# Minibinder design against a GntR-type helix-turn-helix domain

The target was an HTH GntR-type domain-containing protein from Bacillota, a member of a family known for DNA-binding transcriptional regulators.

Target sequence: MEIIIQHSSMTPIYEQLVQQVKRAIIQGSLKENDPLPSVRSLAKDLKISALTVKKAYDTLDQEGMIATVHGKGSFVLAINPVQKREEQLKVVQSELEATVNKARIAGISDEDIKELLTIVMEES

Starting binder, a helical design of 68 residues: SDEEFRDMLRRQFGRDLSDSEFAALRRFARWLEADPELAVDEDVVRRKLRENFSDEDYRLGLRFWDYL

A model of the two together, with the target as the first chain:
């Protein structure tokens, strides 16, 4: 699992962590029962606050993506197919939103954005 | 925020912390925010807590650190 923190991003660092861990779980590079690095170890490796990593892990725990067992660490949980599909759609929606916003800033009309999406979908 | 931090502490310790306990842990949290490498060396953490905290706050700080 490779985590890349963008300190200049408007997205809070803990949220960047949450999103990248979720992507790894959904894409299968982190599997059910895989251990995550400890909060302390990951914080050192990324050179960020242990509290930031803790917040990200707590968020993932609250969302049912990981479980933390005190003294044992944090582990990836099983995701049922419905939940996995919902998370996949949220990731794709977030990426589409960012792309649409970038296009609008560049002055591309909503109609042209729709046409570009049609072209992209046909090129597969 | 201090509200989010207090909520996290309540969940971890299973009780509300006093204002004194919260202040001690908030001070420790600020050290962790300033120095990411502080969290990984138990001897350094113990020394920093011992040098800066009362015996009571020292034990509280160690319990908090153990959850990390």
């Amino acid at each position: 699992m490779e985590i890349i923190i963008q300190h200049s991003s408007m997205t809070p660092i803990y949220e960047q962590l949450v999103q990248q861990v979720k992507r790894a779980i959904i894409q299968g590079s982190l599997k059910e029962n895989d251990p995550l690095p400890s909060v302390r170890s990951l914080a050192k490796d990324l050179k960020i606050s242990a509290l930031t990593v803790k917040k990200a892990y707590d968020t993932l725990d609250q969302e049912g993506m990981i479980a933390t067992v005190h003294g044992k660490g944090s582990f990836v949980l099983a995701i049922n197919p419905v939940q996995k599909r919902e998370e996949q759609l949220k990731v794709v929606q977030s990426e589409l939103e960012a792309t649409v916003n970038k296009a609008r800033i560049a002055g591309i009309s909503d109609e042209d954005i729709k046409e570009l999406l049609t072209i992209v979908m046909e090129e597969s | 925020s201090d509200e989010e931090f207090r909520d996290m502490l309540r969940r971890q310790f299973g009780r509300d912390l006093s204002d004194s306990e919260f202040a001690a842990l908030r001070r420790f949290a600020r050290w962790l925010e300033a120095d990411p490498e502080l969290a990984v060396d138990e001897d350094v953490v113990r020394r920093k807590l011992r040098e800066n905290f009362s015996d009571e706050d020292y034990r509280l700080g160690l319990r908090f650190w153990d959850y990390l």

The site comprised the target's helical residues V39, R40, K44, A50, L51, K54, K55, D58 and Q62, and its loop residues S38, K47, I48, S49 and H70. All structures and binding effects described here were computed, and none was measured. Each variant was made from the parent, the best design up to that point. Residues below belong to the binder unless marked as the target's.

1. E37→Q changed a helix 3 residue that grazed target K44. It left the design an equally good binder in the prediction, and the parent stayed. Q37 hydrogen-bonded to the backbone of target K44, while L68 lost a hydrogen bond to target R40, so the two effects may have cancelled.

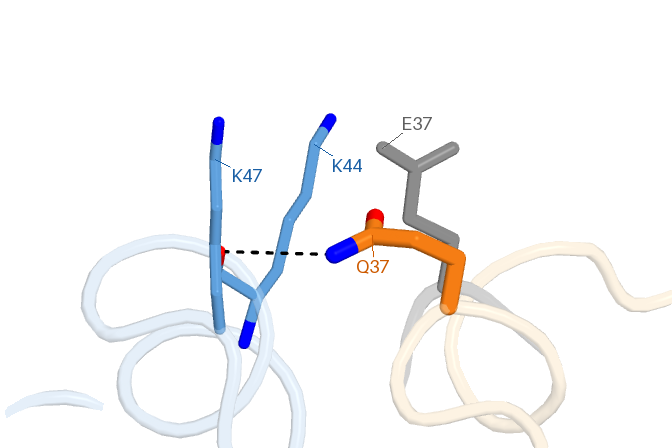
E37→Q beside target K44 and K47, with the old side chain gray, the new one orange and target residues blue. Here and below, any dashes link polar atoms that lie close in one sampled model; only those that persist from model to model count as bonds in the text.

2. V40→A shortened a helix 3 side chain that lay against target R40 and K44. It made the design a better predicted binder and became the parent. A40 touched only target K44. W65 gained a backbone hydrogen bond with target R40, while L68 lost packing and a hydrogen bond there. The smaller side chain probably eased the fit around that arginine.

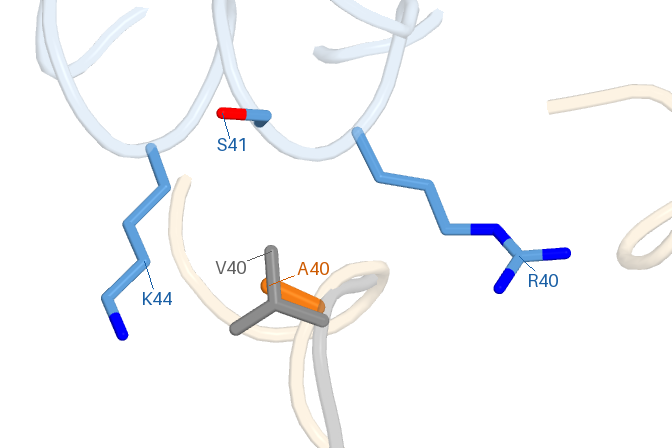
V40→A with target R40, S41 and K44.

3. In F5→L/Q12→A/R46→E, F5 had brushed target L51, Q12 had rested on target K54, and R46 had no lasting contact. The variant was predicted to grip more firmly and was carried forward. None of the new residues held a contact, but E42 gained a salt bridge to target R40, and P36 and E37 reached target S49 and K47. D66 and L68 lost contacts with target H70 and V39. The benefit seemed indirect, perhaps helped by less positive charge facing a basic site.

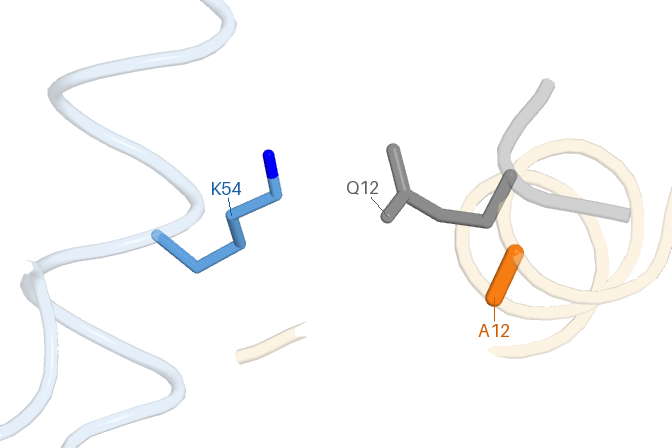
Q12→A with target K54.

4. E4→Q/E33→D/F64→Y/L68→F altered the salt bridge from E4 to target K55 and residues around target L51; E33 also touched target S49, and L68 target K54. Predicted affinity trailed the parent's by far, and the variant was dropped. No reliable pose emerged. Lost charge pairing or crowding by the larger side chains could have been responsible.

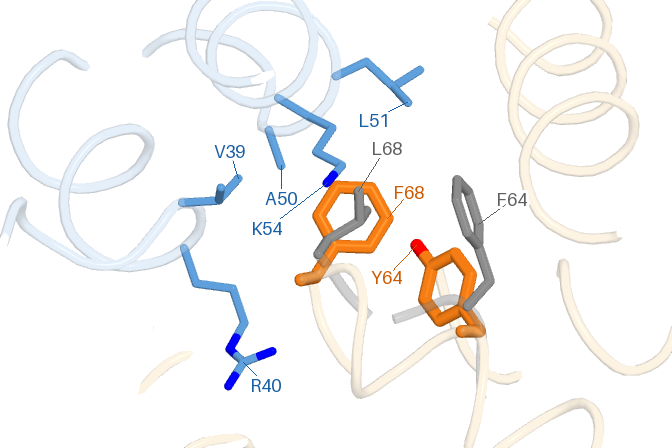
L68→F and F64→Y with target V39, R40, A50, L51 and K54.

5. E4→Q/E33→V/P36→F/F64→Q replaced the same partner of target K55, the E33 and F64 contacts with target L51, and a proline lying against target I48 and S49. The modelled grip loosened greatly, and the parent stayed. The binder's placement was uncertain, so no single change could be blamed, although a charge pair and nonpolar cover for target L51 were both removed.

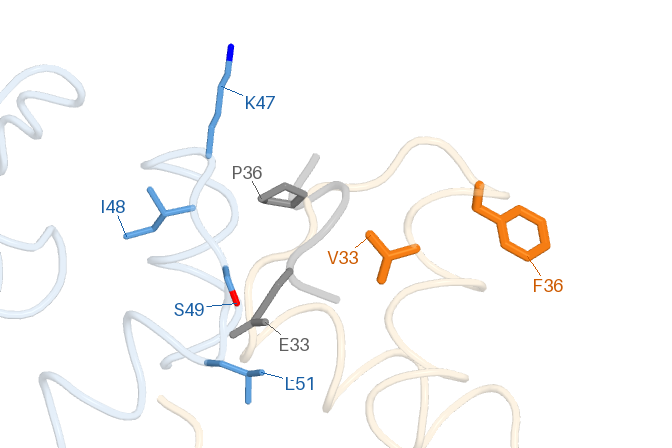
P36→F and E33→V, overlaid on the parent's pose, with target K47, I48, S49 and L51.

6. In E33→N/E42→D/K48→Y/Y67→L, E33 had touched target S49 and L51, E42 had paired with target R40, K48 had no lasting contact, and Y67 had leaned on target K54. The complex was predicted to form more readily, and this became the parent. N33 hydrogen-bonded to target S49, D42 kept the salt bridge, L67 met target H70, and Y48 stayed clear. M8 gained contact with target L51 and K55, and W65 with target A50, while L68 left target L51. The fit probably improved across the site, but no change was isolated.

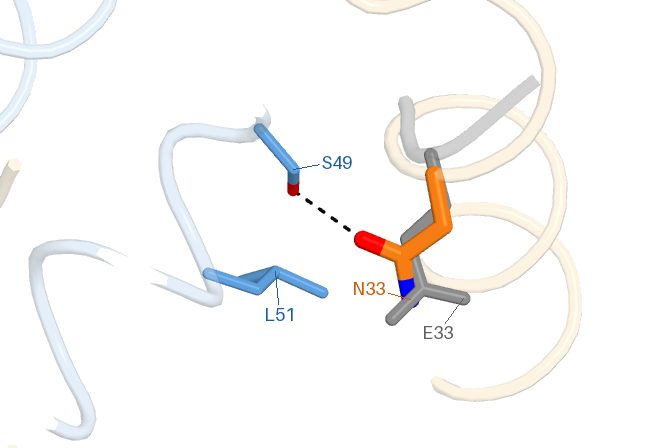
E33→N with target S49 and L51.

7. D7→E lengthened a helix 1 residue with no lasting target contact. It left an equally good predicted binder and was not kept. E7 also stayed clear, and new contacts from R11 to target D61 and Q62 brought no evident benefit.

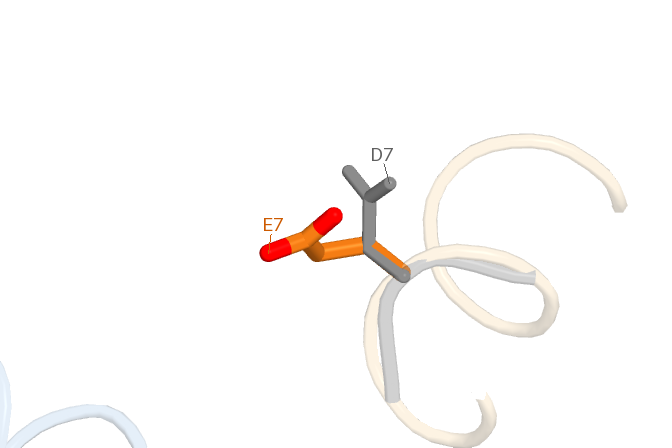
D7→E, with no target residue close enough to be drawn.

8. E4→A/R11→K/D42→N changed the salt-bridge partners of target K55, D58 and R40, respectively. It made the design a far poorer predicted binder and was discarded. No dependable pose was found. Neutralizing both acids and shortening the basic side chain plausibly removed too much electrostatic anchoring at once.

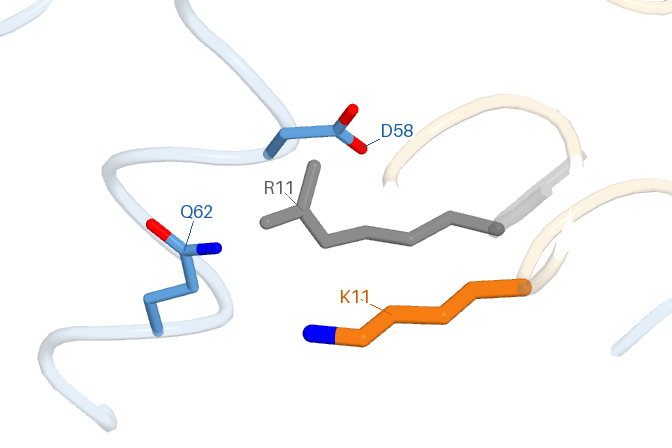
R11→K, overlaid on the parent's pose, with target D58 and Q62.

9. L32→E/N33→L/D42→S replaced a contact with target L51, the hydrogen bond to target S49 and the salt bridge to target R40. The variant was predicted to grip about as firmly, and the parent stayed. Positions 32 and 33 traded roles: E32 hydrogen-bonded to target S49 and the backbone of target A50, while L33 covered target L51. S42 hydrogen-bonded to target R40. Each target residue kept a suitable partner, which likely explained the tolerance.

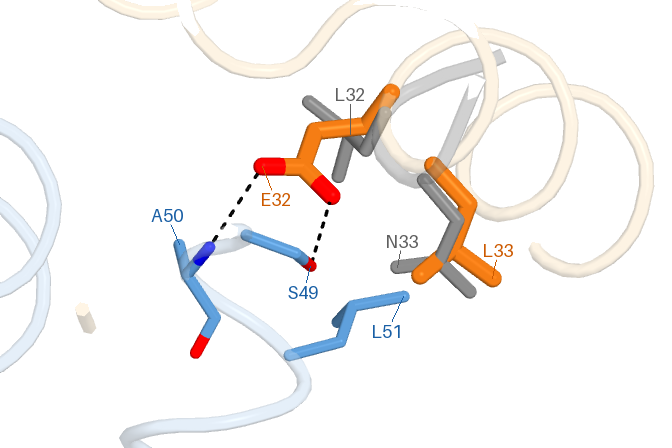
L32→E and N33→L with target S49, A50 and L51.

10. In M8→R/R11→G/E37→R/W65→Y, M8 had lain against target L51, K54 and K55, R11 had paired with target D58, E37 had touched target K47, and W65 had met target R40 and A50. Computed affinity fell far below the parent's, and the variant was set aside. Its pose was unresolved. Arginines placed beside target lysines may have been repelled, and glycine could neither form a salt bridge nor support the helix well.

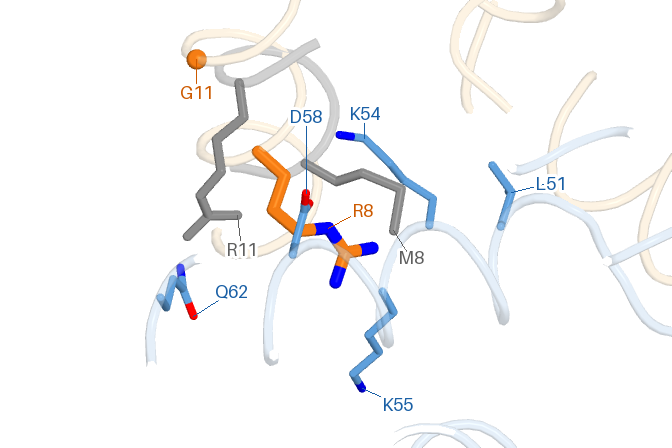
M8→R and R11→G, overlaid on the parent's pose, with target L51, K54, K55, D58 and Q62.

11. M8→F put a ring in place of the methionine lying against target L51, K54 and K55. The predicted grip loosened sharply, and the parent stayed. F8 still touched target L51 and K54, but the salt bridges of E4 and R11 disappeared, as did the hydrogen bond from W65 to target R40. The rigid ring probably displaced helix 1 where flexible methionine had fitted.

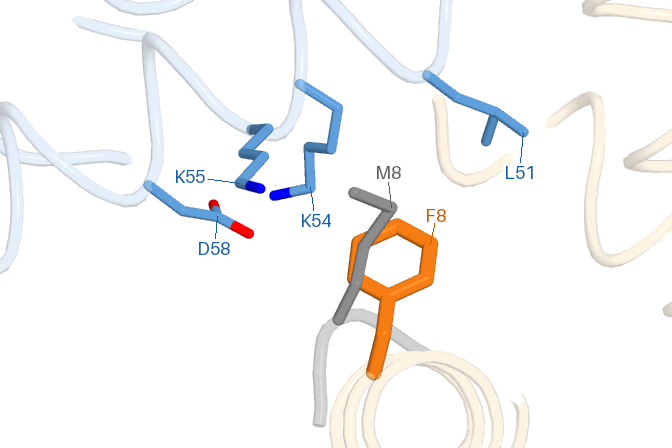
M8→F with target L51, K54, K55 and D58.

12. S1→G changed the N-terminal residue, which had no lasting target contact. The complex was predicted to form about as readily, and the change was not kept. G1 likewise stayed off the target, and the interface was unchanged.

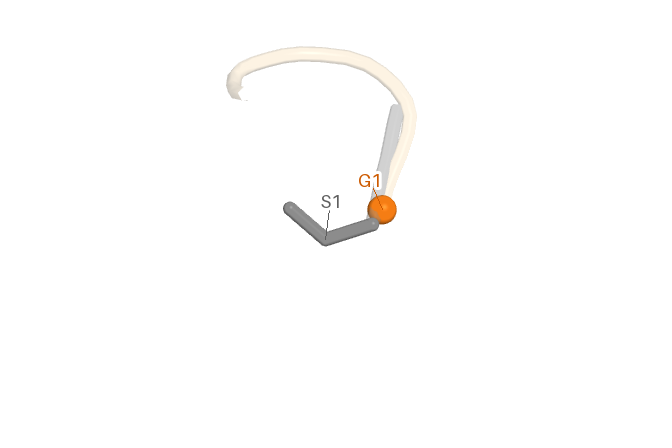
S1→G, with no target residue near enough to show.

13. R11→M/N33→R/P36→I replaced the partners of target D58, of target S49, and of target I48 and S49, respectively. It left a much weaker predicted binder and was dropped. M11 lay along target D58, D61 and Q62, R33 touched target L51, and I36 kept the proline's contacts. E37 lost target K47, and W65 lost target A50. Packing apparently could not replace the missing salt bridge and hydrogen bond.

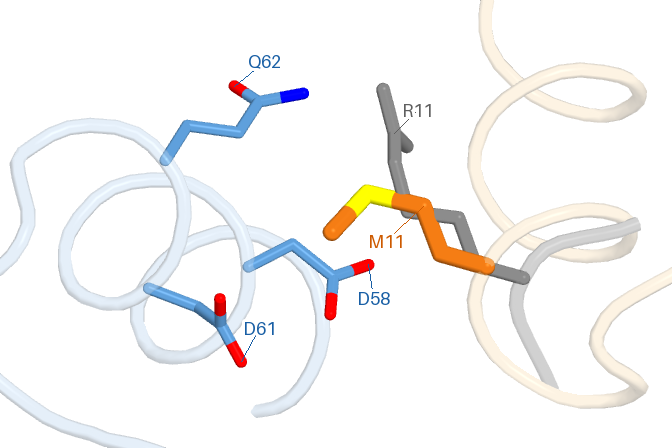
R11→M with target D58, D61 and Q62.

14. M8→W/L32→T/E37→Q altered both M8 and L32, which contacted target L51, and the acid beside target K47. It made the design a far poorer predicted binder, and the parent stayed. The model could not place it reliably. Given variant 11, the large ring at position 8 was a likely contributor.

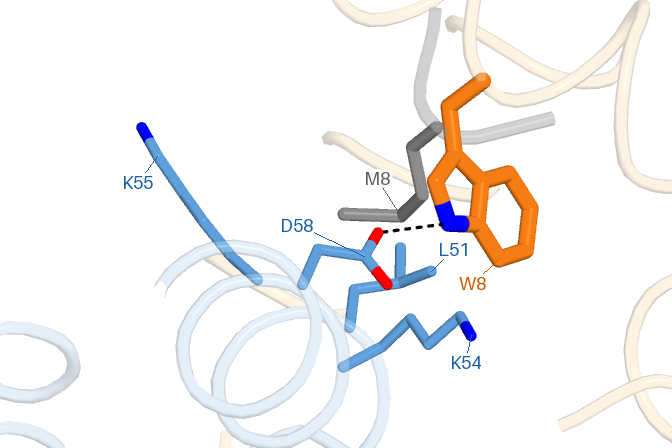
M8→W with target L51, K54, K55 and D58.

15. In E37→L/A40→V/L67→I/L68→V, E37, A40 and L67 had touched target K47, K44 and H70, respectively. L68 had lain against target V39, R40 and K54, with backbone-to-backbone hydrogen bonds to the first two. The variant was predicted to grip far less firmly and was discarded. L37 and V40 kept their contacts, but I67 lost target H70, and V68 retained only packing with target V39 and a hydrogen bond to target R40. Beta-branched residues may have unsettled the C-terminus, and the change at position 40 undid variant 2.

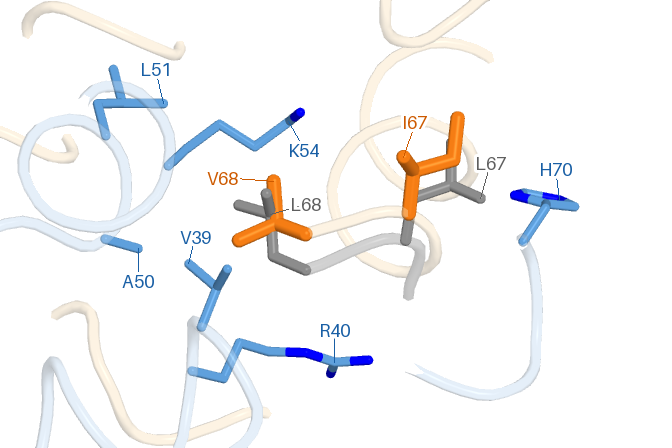
L68→V and L67→I with target V39, R40, A50, L51, K54 and H70.

16. A29→T/A40→Y/D42→E/L67→Q changed a residue skimming target L51 and the partners of target K44, R40 and H70. Predicted affinity trailed the parent's by a wide margin, and the variant was not kept. T29 settled against target L51, but Y40 shifted to target A43, E42 lost the salt bridge, and Q67 only grazed target H70. L32, P36 and W65 also lost contacts. Glutamate at position 42 had paired well earlier, so tyrosine's bulk was the more plausible disturbance.

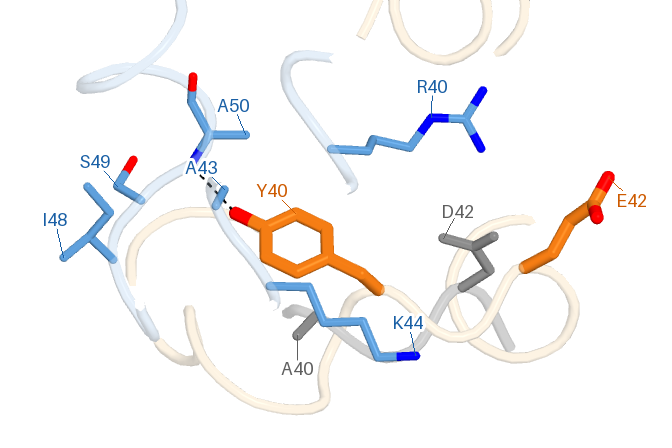
A40→Y and D42→E with target R40, A43, K44, I48, S49 and A50.

17. A12→Q restored the starting residue where alanine just reached target K54. The predicted grip loosened, and the parent stayed. Q12 hydrogen-bonded to target K54, but M8 lost contact with target K55. The longer side chain may have disturbed the seating of helix 1 more than an exposed hydrogen bond could repay.

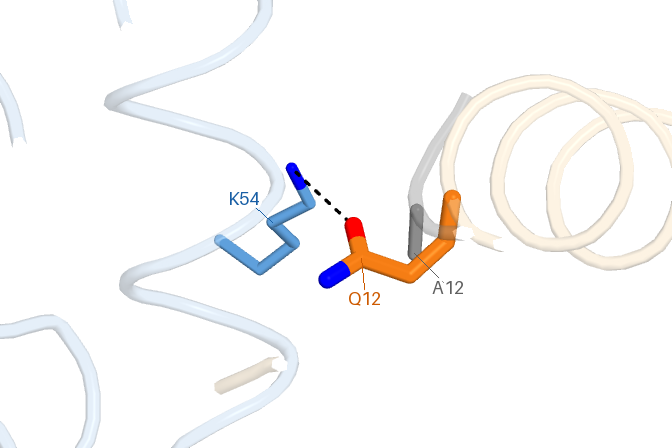
A12→Q with target K54.

18. L32→G/A40→E/L68→K replaced the nonpolar residues against target L51, against target K44, and against target V39, R40 and K54, respectively. The complex was predicted to form far less readily, and the variant was dropped. No trustworthy pose was obtained. Lost nonpolar packing and a lysine among basic target residues were both possible causes.

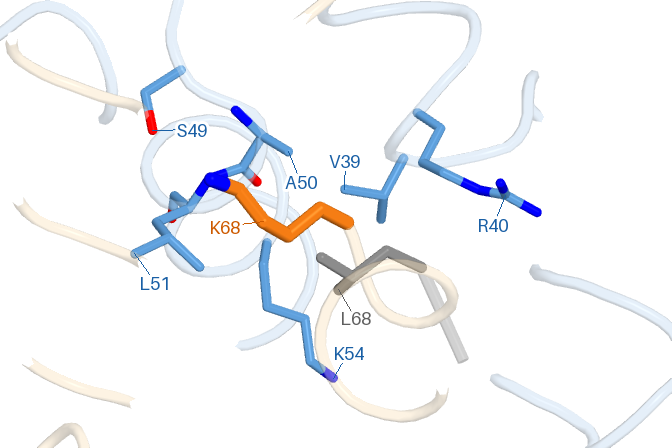
L68→K, overlaid on the parent's pose, with target V39, R40, S49, A50, L51 and K54.

The best design overall was variant 6, which also carried the changes of variants 2 and 3. It was predicted to bind far better than the start, with a confidently modelled interface.

Final sequence: SDEELRDMLRRAFGRDLSDSEFAALRRFARWLNADPELAADDDVVERYLRENFSDEDYRLGLRFWDLL

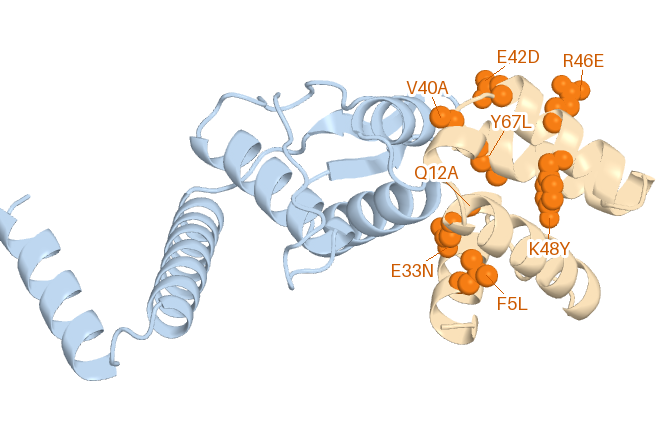
The final complex, with the target pale blue, the binder pale orange and side chains that differ from the start as orange spheres.

The predictions favored nonpolar cover for target L51 from M8, L32 and F64, flanked by salt bridges from E4 to target K55 and from R11 to target D58. They favored a hydrogen-bonding partner for target S49 at position 33 or 32, and an acid or serine at position 42 for target R40. P36 and E37 lined the target's K47–S49 loop, while W65, L67 and L68 held the C-terminus against target V39, R40, A50, K54 and H70. Single changes gave the clearest guidance: flexible methionine rather than an aromatic ring at position 8, and small alanine at positions 12 and 40. On the less certain evidence of combined changes, the predictions also argued against removing the helix 1 salt bridges, replacing L68, or adding positive charge beside the target's lysines and arginine.